The target was a response regulator from the Rhizobium/Agrobacterium group, possibly a single domain of it.

Target sequence: MTEKPLHVLVAEKQALIAIEIEVVLTEVAGGKITVCLPRDMPLRLSETRYDVVLIDATIMPEQNRTRFDLIRSHDAGVVFLTSFDEVPGFNQPEPGFALLTKPFDEQRLLAAVFEAAANRDPMGTGSETKIKGNGADQGPNR

Starting minibinder sequence: MPGYSEEELFELIYEYIRAFFEARGRPPPRDEDVFYRAGRYVREQLLESEEEREAFRRFVRRRRR

Predicted starting complex, target first:
């Protein structure tokens, strides 16, 4: 592991915003960026590892929660894009959670992405790194 | 989109993309494959979102003047 650029999945349904995010993260942070429609996010998560996923918050708390839990189960941080200072369904800090209010600039985008990545494991309060090699530890899984 | 041939629609989409980046003070993606992919993403967005269709129609109206 000679280099550790962030691998970011952008699951933003507004294509222009998704591409702007890709350009900024690539040019300013040197990240590896994959863009997909939100409906394709589960497949992308199953195909490779990501450090962070950016996705629009919805008005449905259960949907936000389901997406967050899915992303976290793959050990990635989440940046919710929102027009408010909150995400429905989230009223307290959670590991790997970050919020980015629209409209945003480069600095806010980068800060949110790095916060989501950094906070995946640092809480440390009774939660280990999700078992290094979890599948290798217990199962024949790859 | 109703009222456009596929060729006409992509031509408008590419102009829409250029206008978006221009308004942000950034050049559009220089890599041709990235730019082409952006066009496909915009088309997918227009199929899925009435809000985005309205924004696109507003852009098209302004450009026709």
């Amino acid at each position: 592991m000679t280099e550790k650029p962030l691998h970011v999945l952008v699951a933003e349904k507004q294509a222009l915003i998704a591409i702007e995010i890709e350009v900024v993260l690539t040019e300013v942070a040197g990240g590896k960026i994959t863009v997909c429609l939100p409906r394709d996010m589960p497949l992308r998560l199953s195909e490779t590892r990501y450090d962070v996923v950016l996705i629009d918050a919805t008005i449905m708390p259960e949907q936000n929660r389901t997406r967050f839990d899915l992303i976290r189960s793959h050990d990635a941080g989440v940046v919710f894009l929102t027009s408010f200072d909150e995400v429905p369904g989230f009223n307290q800090p959670e590991p790997g959670f970050a919020l980015l209010t629209k409209p945003f600039d480069e600095q806010r985008l980068l800060a949110a992405v790095f916060e989501a990545a950094a906070n995946r494991d640092p809480m440390g309060t009774g939660s280990e790194t999700k078992i290094k090699g979890n599948g290798a530890d217990q199962g024949p899984n790859r | 989109m109703p009222g456009y041939s596929e060729e006409e629609l992509f031509e408008l989409i590419y102009e829409y993309i250029r206008a978006f980046f221009e308004a942000r003070g950034r050049p559009p993606p220089r890599d041709e494959d990235v730019f082409y992919r952006a066009g496909r993403y915009v088309r997918e967005q227009l199929l899925e979102s009435e809000e985005e269709r309205e924004a696109f129609r507003r852009f098209v109206r302004r450009r026709r003047r």

All structures and outcomes described here came from computed predictions of the interface, and no affinity was measured.

The first mutant changed binder glutamate 52 to serine, in helix 3, and predicted affinity was essentially unchanged. Glu52 had formed a hydrogen bond to target Gln14, whereas serine made no lasting contact, so that bond appeared to contribute little. The starting design remained the parent, the design on which the next mutant was built and against which it was judged.

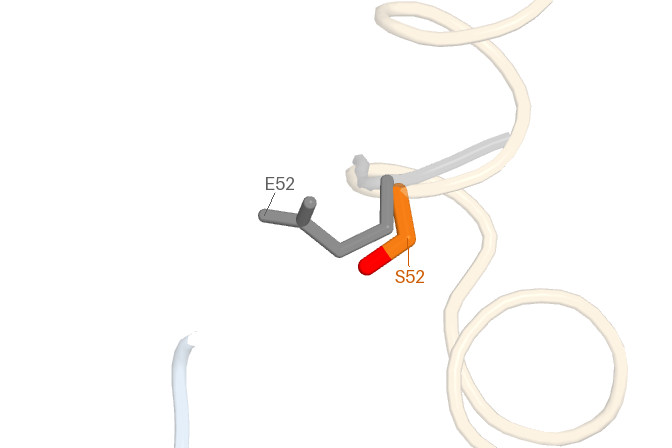
Glutamate 52 to serine, with the old binder laid onto the new pose, the old side chain gray and the new one orange; target residues, blue elsewhere, are too distant to be drawn. Here and below, any dashes link polar atoms that lie close in one sampled model; a bond that most other predictions lack is treated as absent in the text.

Changing tyrosine 16 to valine in helix 1, together with alanine 38 to lysine in helix 2, was predicted to weaken binding. Tyr16 had rested against target Leu16 and Ala38 against target Ile19, and the mutant could not be placed reliably on the target. Either a shorter side chain at 16 or a long, charged one at 38 could have spoiled these hydrophobic contacts.

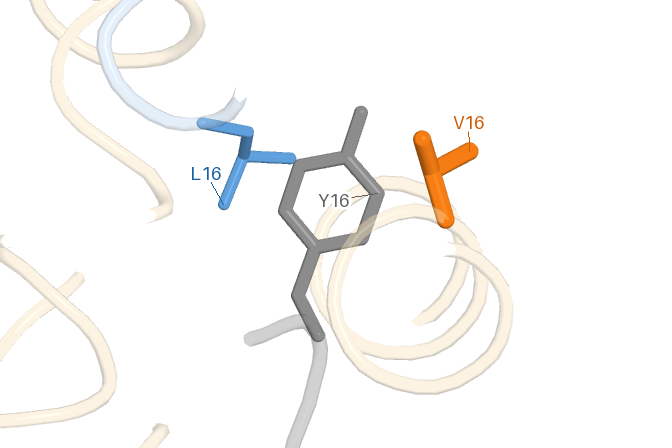
Tyrosine 16 to valine beside target Leu16, with the mutant laid onto the parent's pose.

The replacement of glutamate 48 to serine, in helix 2, was predicted to be harmless but no improvement, and was not kept. A salt bridge to target Arg39 disappeared, with no stable contact in its place. Ion pairs exposed to water often yield little net energy, which may have been the case here.

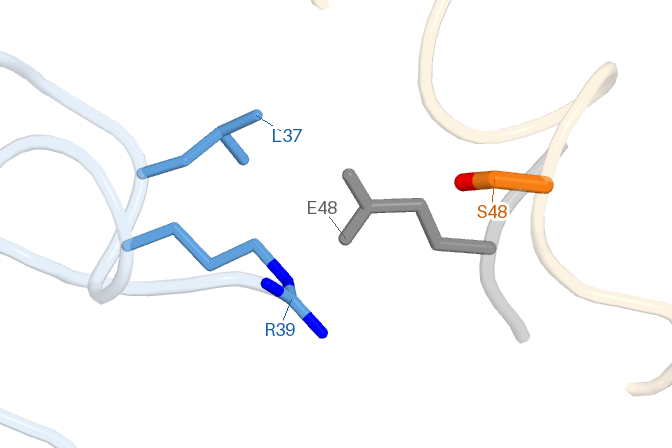
Glutamate 48 to serine, with target Leu37 and Arg39.

When phenylalanine 21 was changed to serine in helix 1, predicted affinity decreased. The ring had packed against target Ile19, and without it no dependable binding mode emerged. A small polar side chain was presumably a poor cover for this nonpolar part of the target helix.

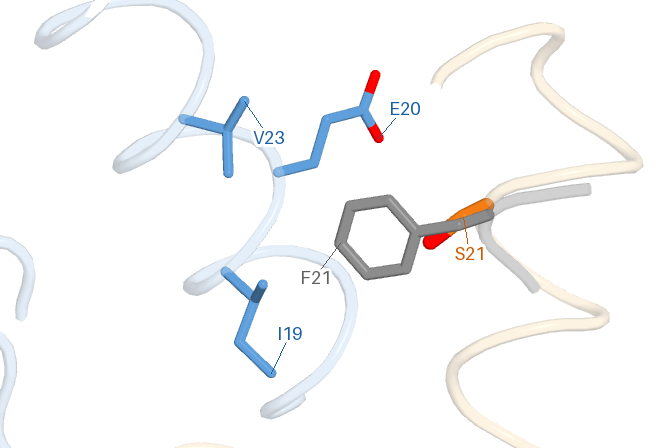
Phenylalanine 21 to serine, with target Ile19, Glu20 and Val23.

A double mutant, phenylalanine 20 to tyrosine in helix 1 and proline 29 to aspartate in the following loop, was disfavored by the calculation. Phe20 had lain against target Leu16 and Glu20, while Pro29 only grazed target Ile19 and Val23. The mutant's position on the target was uncertain. Aspartate might have loosened the loop or been repelled by the acidic target helix, but the effects of the two replacements could not be separated.

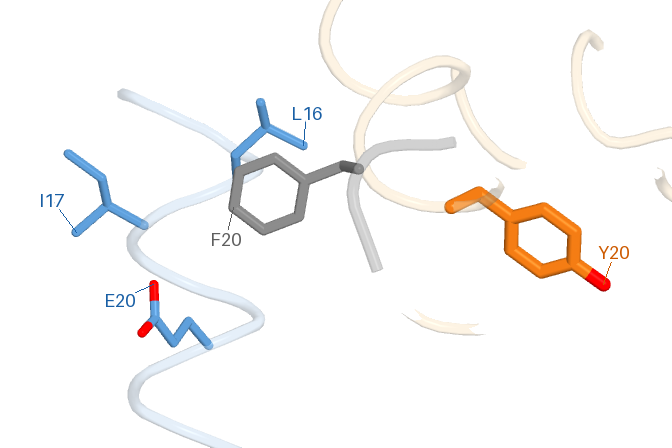
Phenylalanine 20 to tyrosine, with target Leu16, Ile17 and Glu20.

Changing binder isoleucine 17 to leucine, in helix 1, was expected to reduce affinity. The isoleucine had contacted target Leu16, and the mutant gave no well-defined complex. Since the two side chains share their size and hydrophobic character, the result suggested that shape mattered at this position.

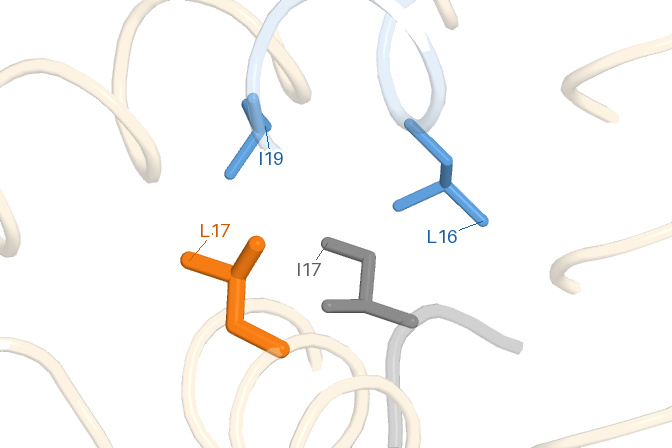
Isoleucine 17 to leucine, with target Leu16 and Ile19.

The replacement of arginine 37 to alanine, in helix 2, was predicted to be harmful. Arg37 had formed a salt bridge with target Glu22, and the mutant had no settled orientation on the target. Unlike the ion pair made by binder Glu48, this one seemed important, perhaps because it lay next to the hydrophobic contacts and helped hold them in register.

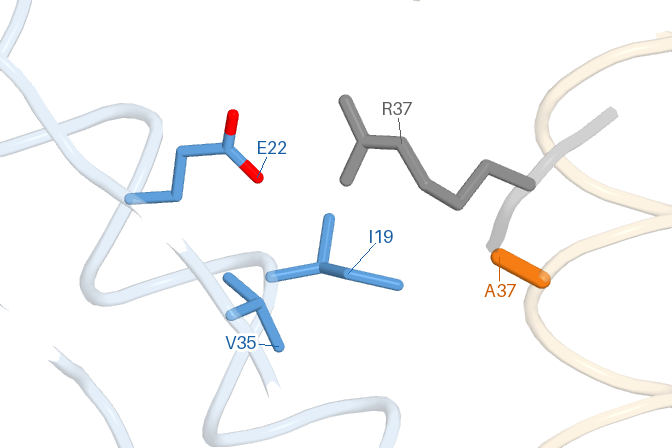
Arginine 37 to alanine, laid onto the parent's pose, with target Ile19, Glu22 and Val35.

With the change of glutamine 45 to valine in helix 2, predicted affinity increased greatly. Gln45 had hydrogen-bonded to the backbone of target Lys13 and touched target Gln14 and Ala15. Valine kept only the contact with Ala15, but binder Val42 now reached that alanine too, and binder Tyr41 gained a contact with target Leu37. A compact nonpolar side chain probably let helix 2 seat more snugly without the cost of stripping water from an amide. This mutant became the parent.

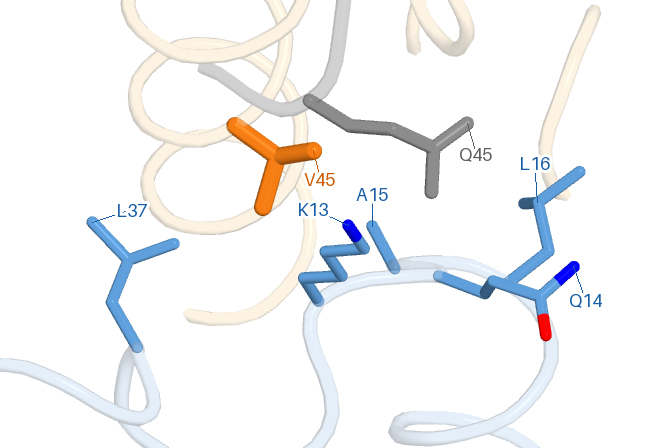
Glutamine 45 to valine, with target Lys13, Gln14, Ala15, Leu16 and Leu37.

Combining arginine 26 to leucine in the loop with glutamate 44 to serine in helix 2 was predicted to weaken binding severely. In the parent, Arg26 touched target Val24 and formed a salt bridge with target Glu106, while Glu44 lay against target Leu37, near the like charge of target Asp40. No reliable complex was obtained for the mutant. Any relief of repulsion at 44 was apparently outweighed by what the two replacements removed.

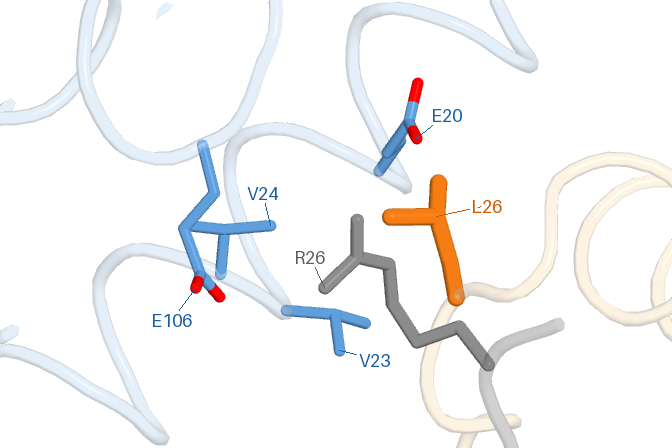
Arginine 26 to leucine, laid onto the parent's pose, with target Glu20, Val23, Val24 and Glu106.

The replacement of binder isoleucine 17 to phenylalanine was strongly disfavored by the calculation. In this parent the isoleucine packed against target Ile19, and the mutant could not be positioned with confidence. The rigid ring may have been too bulky for the available space.

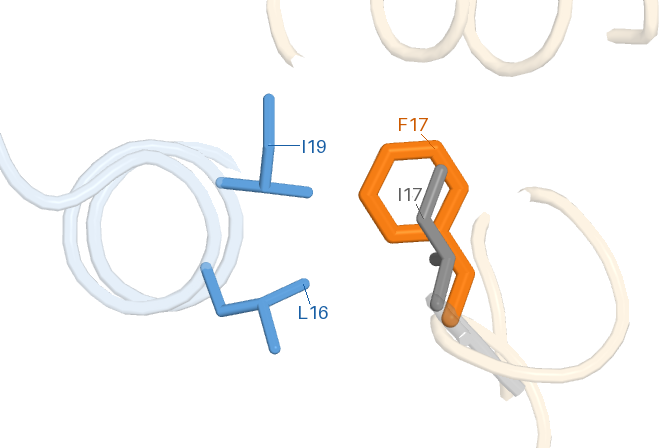
Isoleucine 17 to phenylalanine, with target Leu16 and Ile19.

Changing binder isoleucine 17 to valine was expected to reduce affinity greatly. The side chain that had met target Ile19 lost just one carbon, yet the binding mode became uncertain. With a smaller residue, a larger one and an isomer all disfavored, the position appeared to need the particular shape of isoleucine, whether to fit the target or to support the binder's own fold.

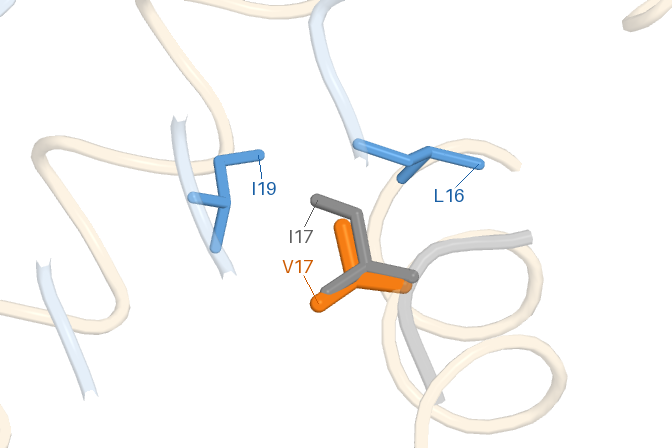
Isoleucine 17 to valine, with target Leu16 and Ile19.

A mutant pairing phenylalanine 20 to tyrosine with arginine 30 to lysine, in the loop, was predicted to strengthen binding. Tyr20 preserved the packing against target Leu16 and Glu20 and added a hydrogen bond to that glutamate. Lys30 brushed target Glu27, where Arg30 had made no lasting contact. Elsewhere, binder Arg24 gained a hydrogen bond to the backbone of target Phe104, and binder Tyr41 lost its contact with target Leu37.

A phenol suits a site where nonpolar surface adjoins a carboxylate, which made tyrosine a plausible contributor, although neither replacement was tested alone. The same tyrosine had been disfavored alongside Asp29 in the starting design, so the accompanying replacement or the parent evidently mattered. Tyr20 and Lys30 joined Val45 in the new parent.

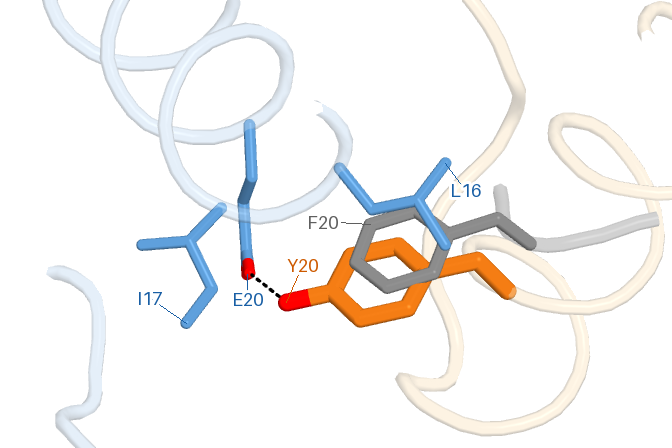
Phenylalanine 20 to tyrosine, with target Leu16, Ile17 and Glu20.

On changing phenylalanine 21 to valine, predicted affinity decreased sharply. The ring by now spanned target Ile19, Glu20 and Val23, and the mutant found no convincing placement. Valine is hydrophobic but was probably too short to cover this turn of the target helix.

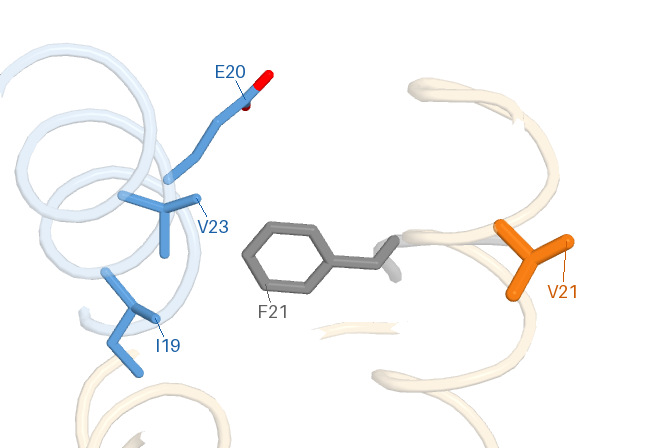
Phenylalanine 21 to valine, laid onto the parent's pose, with target Ile19, Glu20 and Val23.

The replacement of phenylalanine 21 to arginine was predicted to be very harmful. Arginine had the length to reach the same target residues and could in principle have paired with target Glu20, but no well-defined complex resulted. Taken with serine and valine, it suggested that the site called for a broad nonpolar face.

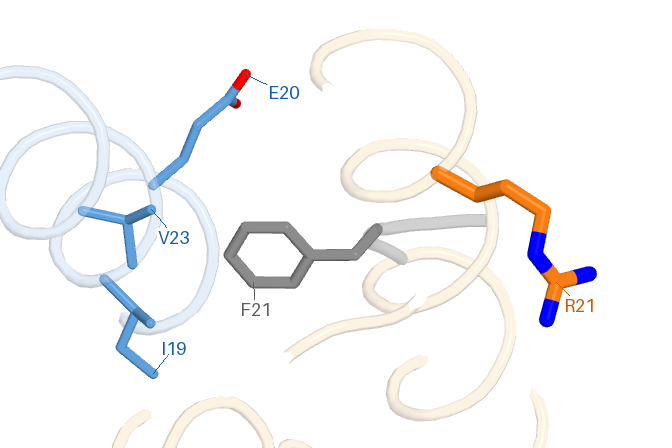
Phenylalanine 21 to arginine, laid onto the parent's pose, with target Ile19, Glu20 and Val23.

Changing arginine 64 to alanine, near the end of helix 3, was strongly disfavored by the calculation. Neither residue made a persistent contact with the target. At the interface, binder Arg26 exchanged its salt bridge with target Glu20 for one with target Glu27, and binder Val42 lost contact with target Ala15. The contacts did not explain how the replacement led to these shifts or to so large a penalty.

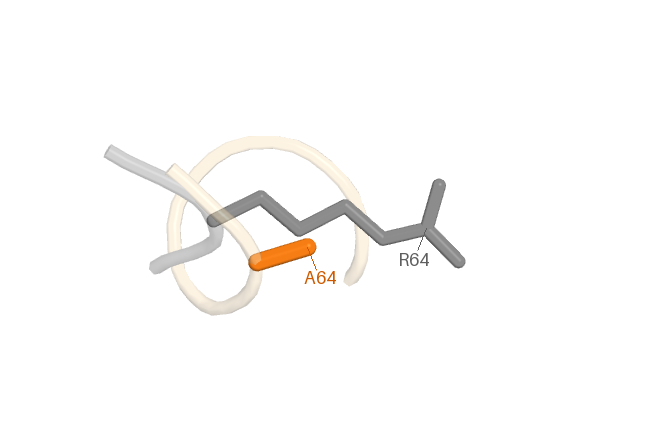
Arginine 64 to alanine, with no target residue near enough to be drawn.

The replacement of tyrosine 20 to threonine was expected to reduce affinity substantially. Threonine still touched target Leu16 but lost both the packing and the hydrogen bond with target Glu20. The bond from binder Arg24 to the backbone of target Phe104 also disappeared, as did the packing of binder Glu48 against target Arg39. A hydroxyl group seemed to be of little use without the reach and surface of the ring.

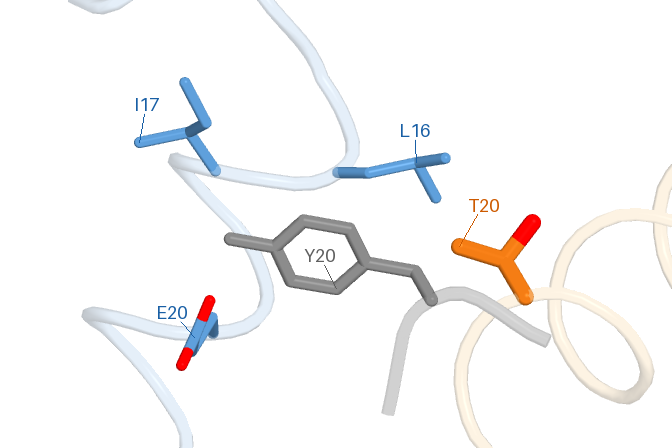
Tyrosine 20 to threonine, with target Leu16, Ile17 and Glu20.

When glutamate 44 to serine was combined with alanine 55 to leucine in helix 3, predicted affinity decreased. Serine removed the negative charge near target Asp40 but kept only a glancing contact with target Leu37. Position 55 had no stable target contact before or after, and binder Glu52 gained a hydrogen bond to the backbone of target Ala15. Both mutants containing Ser44 were disfavored, hinting that the packing outweighed the repulsion, but each also carried a second replacement.

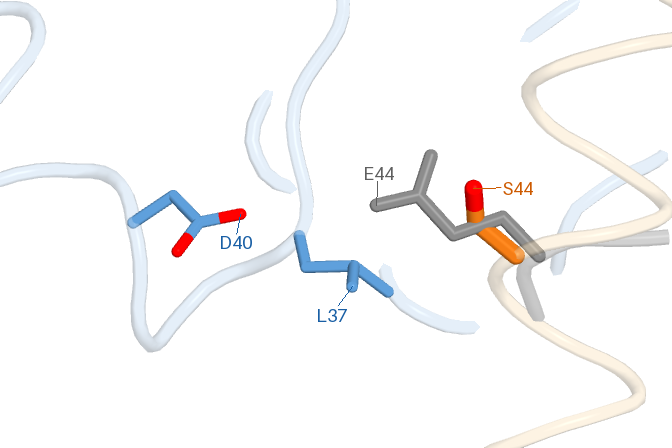
Glutamate 44 to serine, with target Leu37 and Asp40.

Two replacements in helix 2, arginine 37 to threonine and valine 42 to glutamate, were together predicted to weaken binding greatly. The parent's Arg37 paired with target Glu22 and its Val42 rested on target Ala15, whereas the mutant could not be placed reliably. Removing Arg37 had already been disfavored on its own, and a carboxylate at a nonpolar contact may have added to the cost.

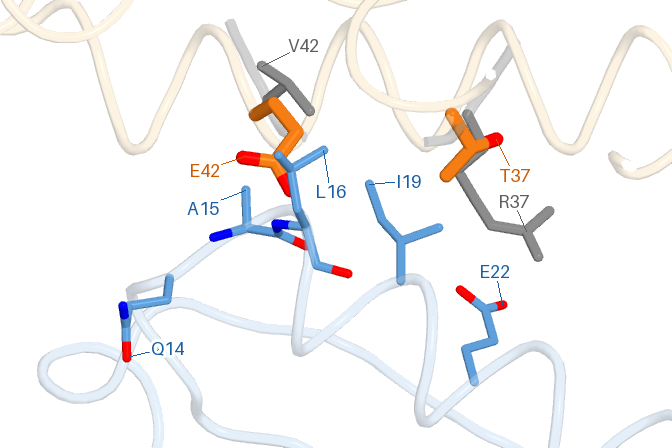
Arginine 37 to threonine and valine 42 to glutamate, laid onto the parent's pose, with target Gln14, Ala15, Leu16, Ile19 and Glu22.

The best design overall carried three replacements: phenylalanine 20 to tyrosine, arginine 30 to lysine and glutamine 45 to valine. Its predicted affinity was far higher than that of the starting design, and its interface was modelled with confidence.

Final sequence: MPGYSEEELFELIYEYIRAYFEARGRPPPKDEDVFYRAGRYVREVLLESEEEREAFRRFVRRRRR

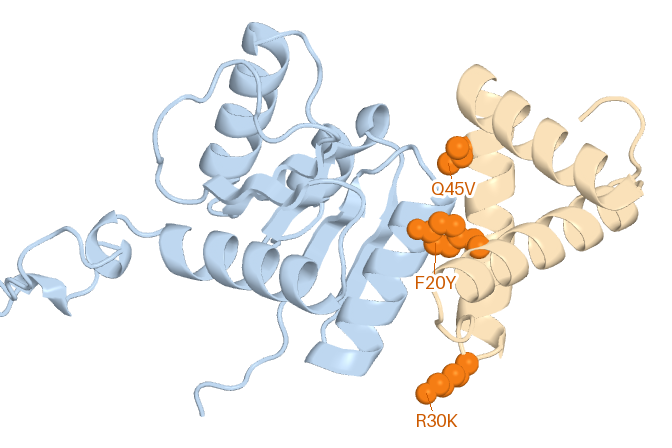
The whole final complex, with the target pale blue, the binder pale orange and the side chains that differ from the start shown as orange spheres.

The predictions favored a binder that covered the nonpolar helical surface formed by target Ala15, Leu16, Ile19 and Val23 with closely fitting side chains. In binder helix 1, this meant isoleucine at 17, phenylalanine at 21 and an aromatic ring at 20, where tyrosine could also hydrogen-bond to target Glu20. Binder Tyr16 added cover for target Leu16. In helix 2, the small nonpolar Ala38 met target Ile19, and Val42 and Val45 met target Ala15, with valine at 45 giving the clearest predicted gain. Binder Tyr41, which was never varied, packed beside them and hydrogen-bonded to the backbone of target Glu12 and Cys36.

Around this core, the favored design set arginines against the target's acidic residues, with Arg37 facing target Glu22 and both Arg24 and Arg26 facing target Glu20. Of these, only Arg37 was tested alone. The polar contacts of binder Glu48 and Glu52 appeared dispensable, at least in the starting design. The calculations disfavored reshaping binder Ile17, removing the rings at 20 or 21, and giving up Arg37 or, for unclear reasons, Arg64. Charged residues at the nonpolar contacts were also disfavored, although at binder positions 29, 38 and 42 that evidence came only from double mutants.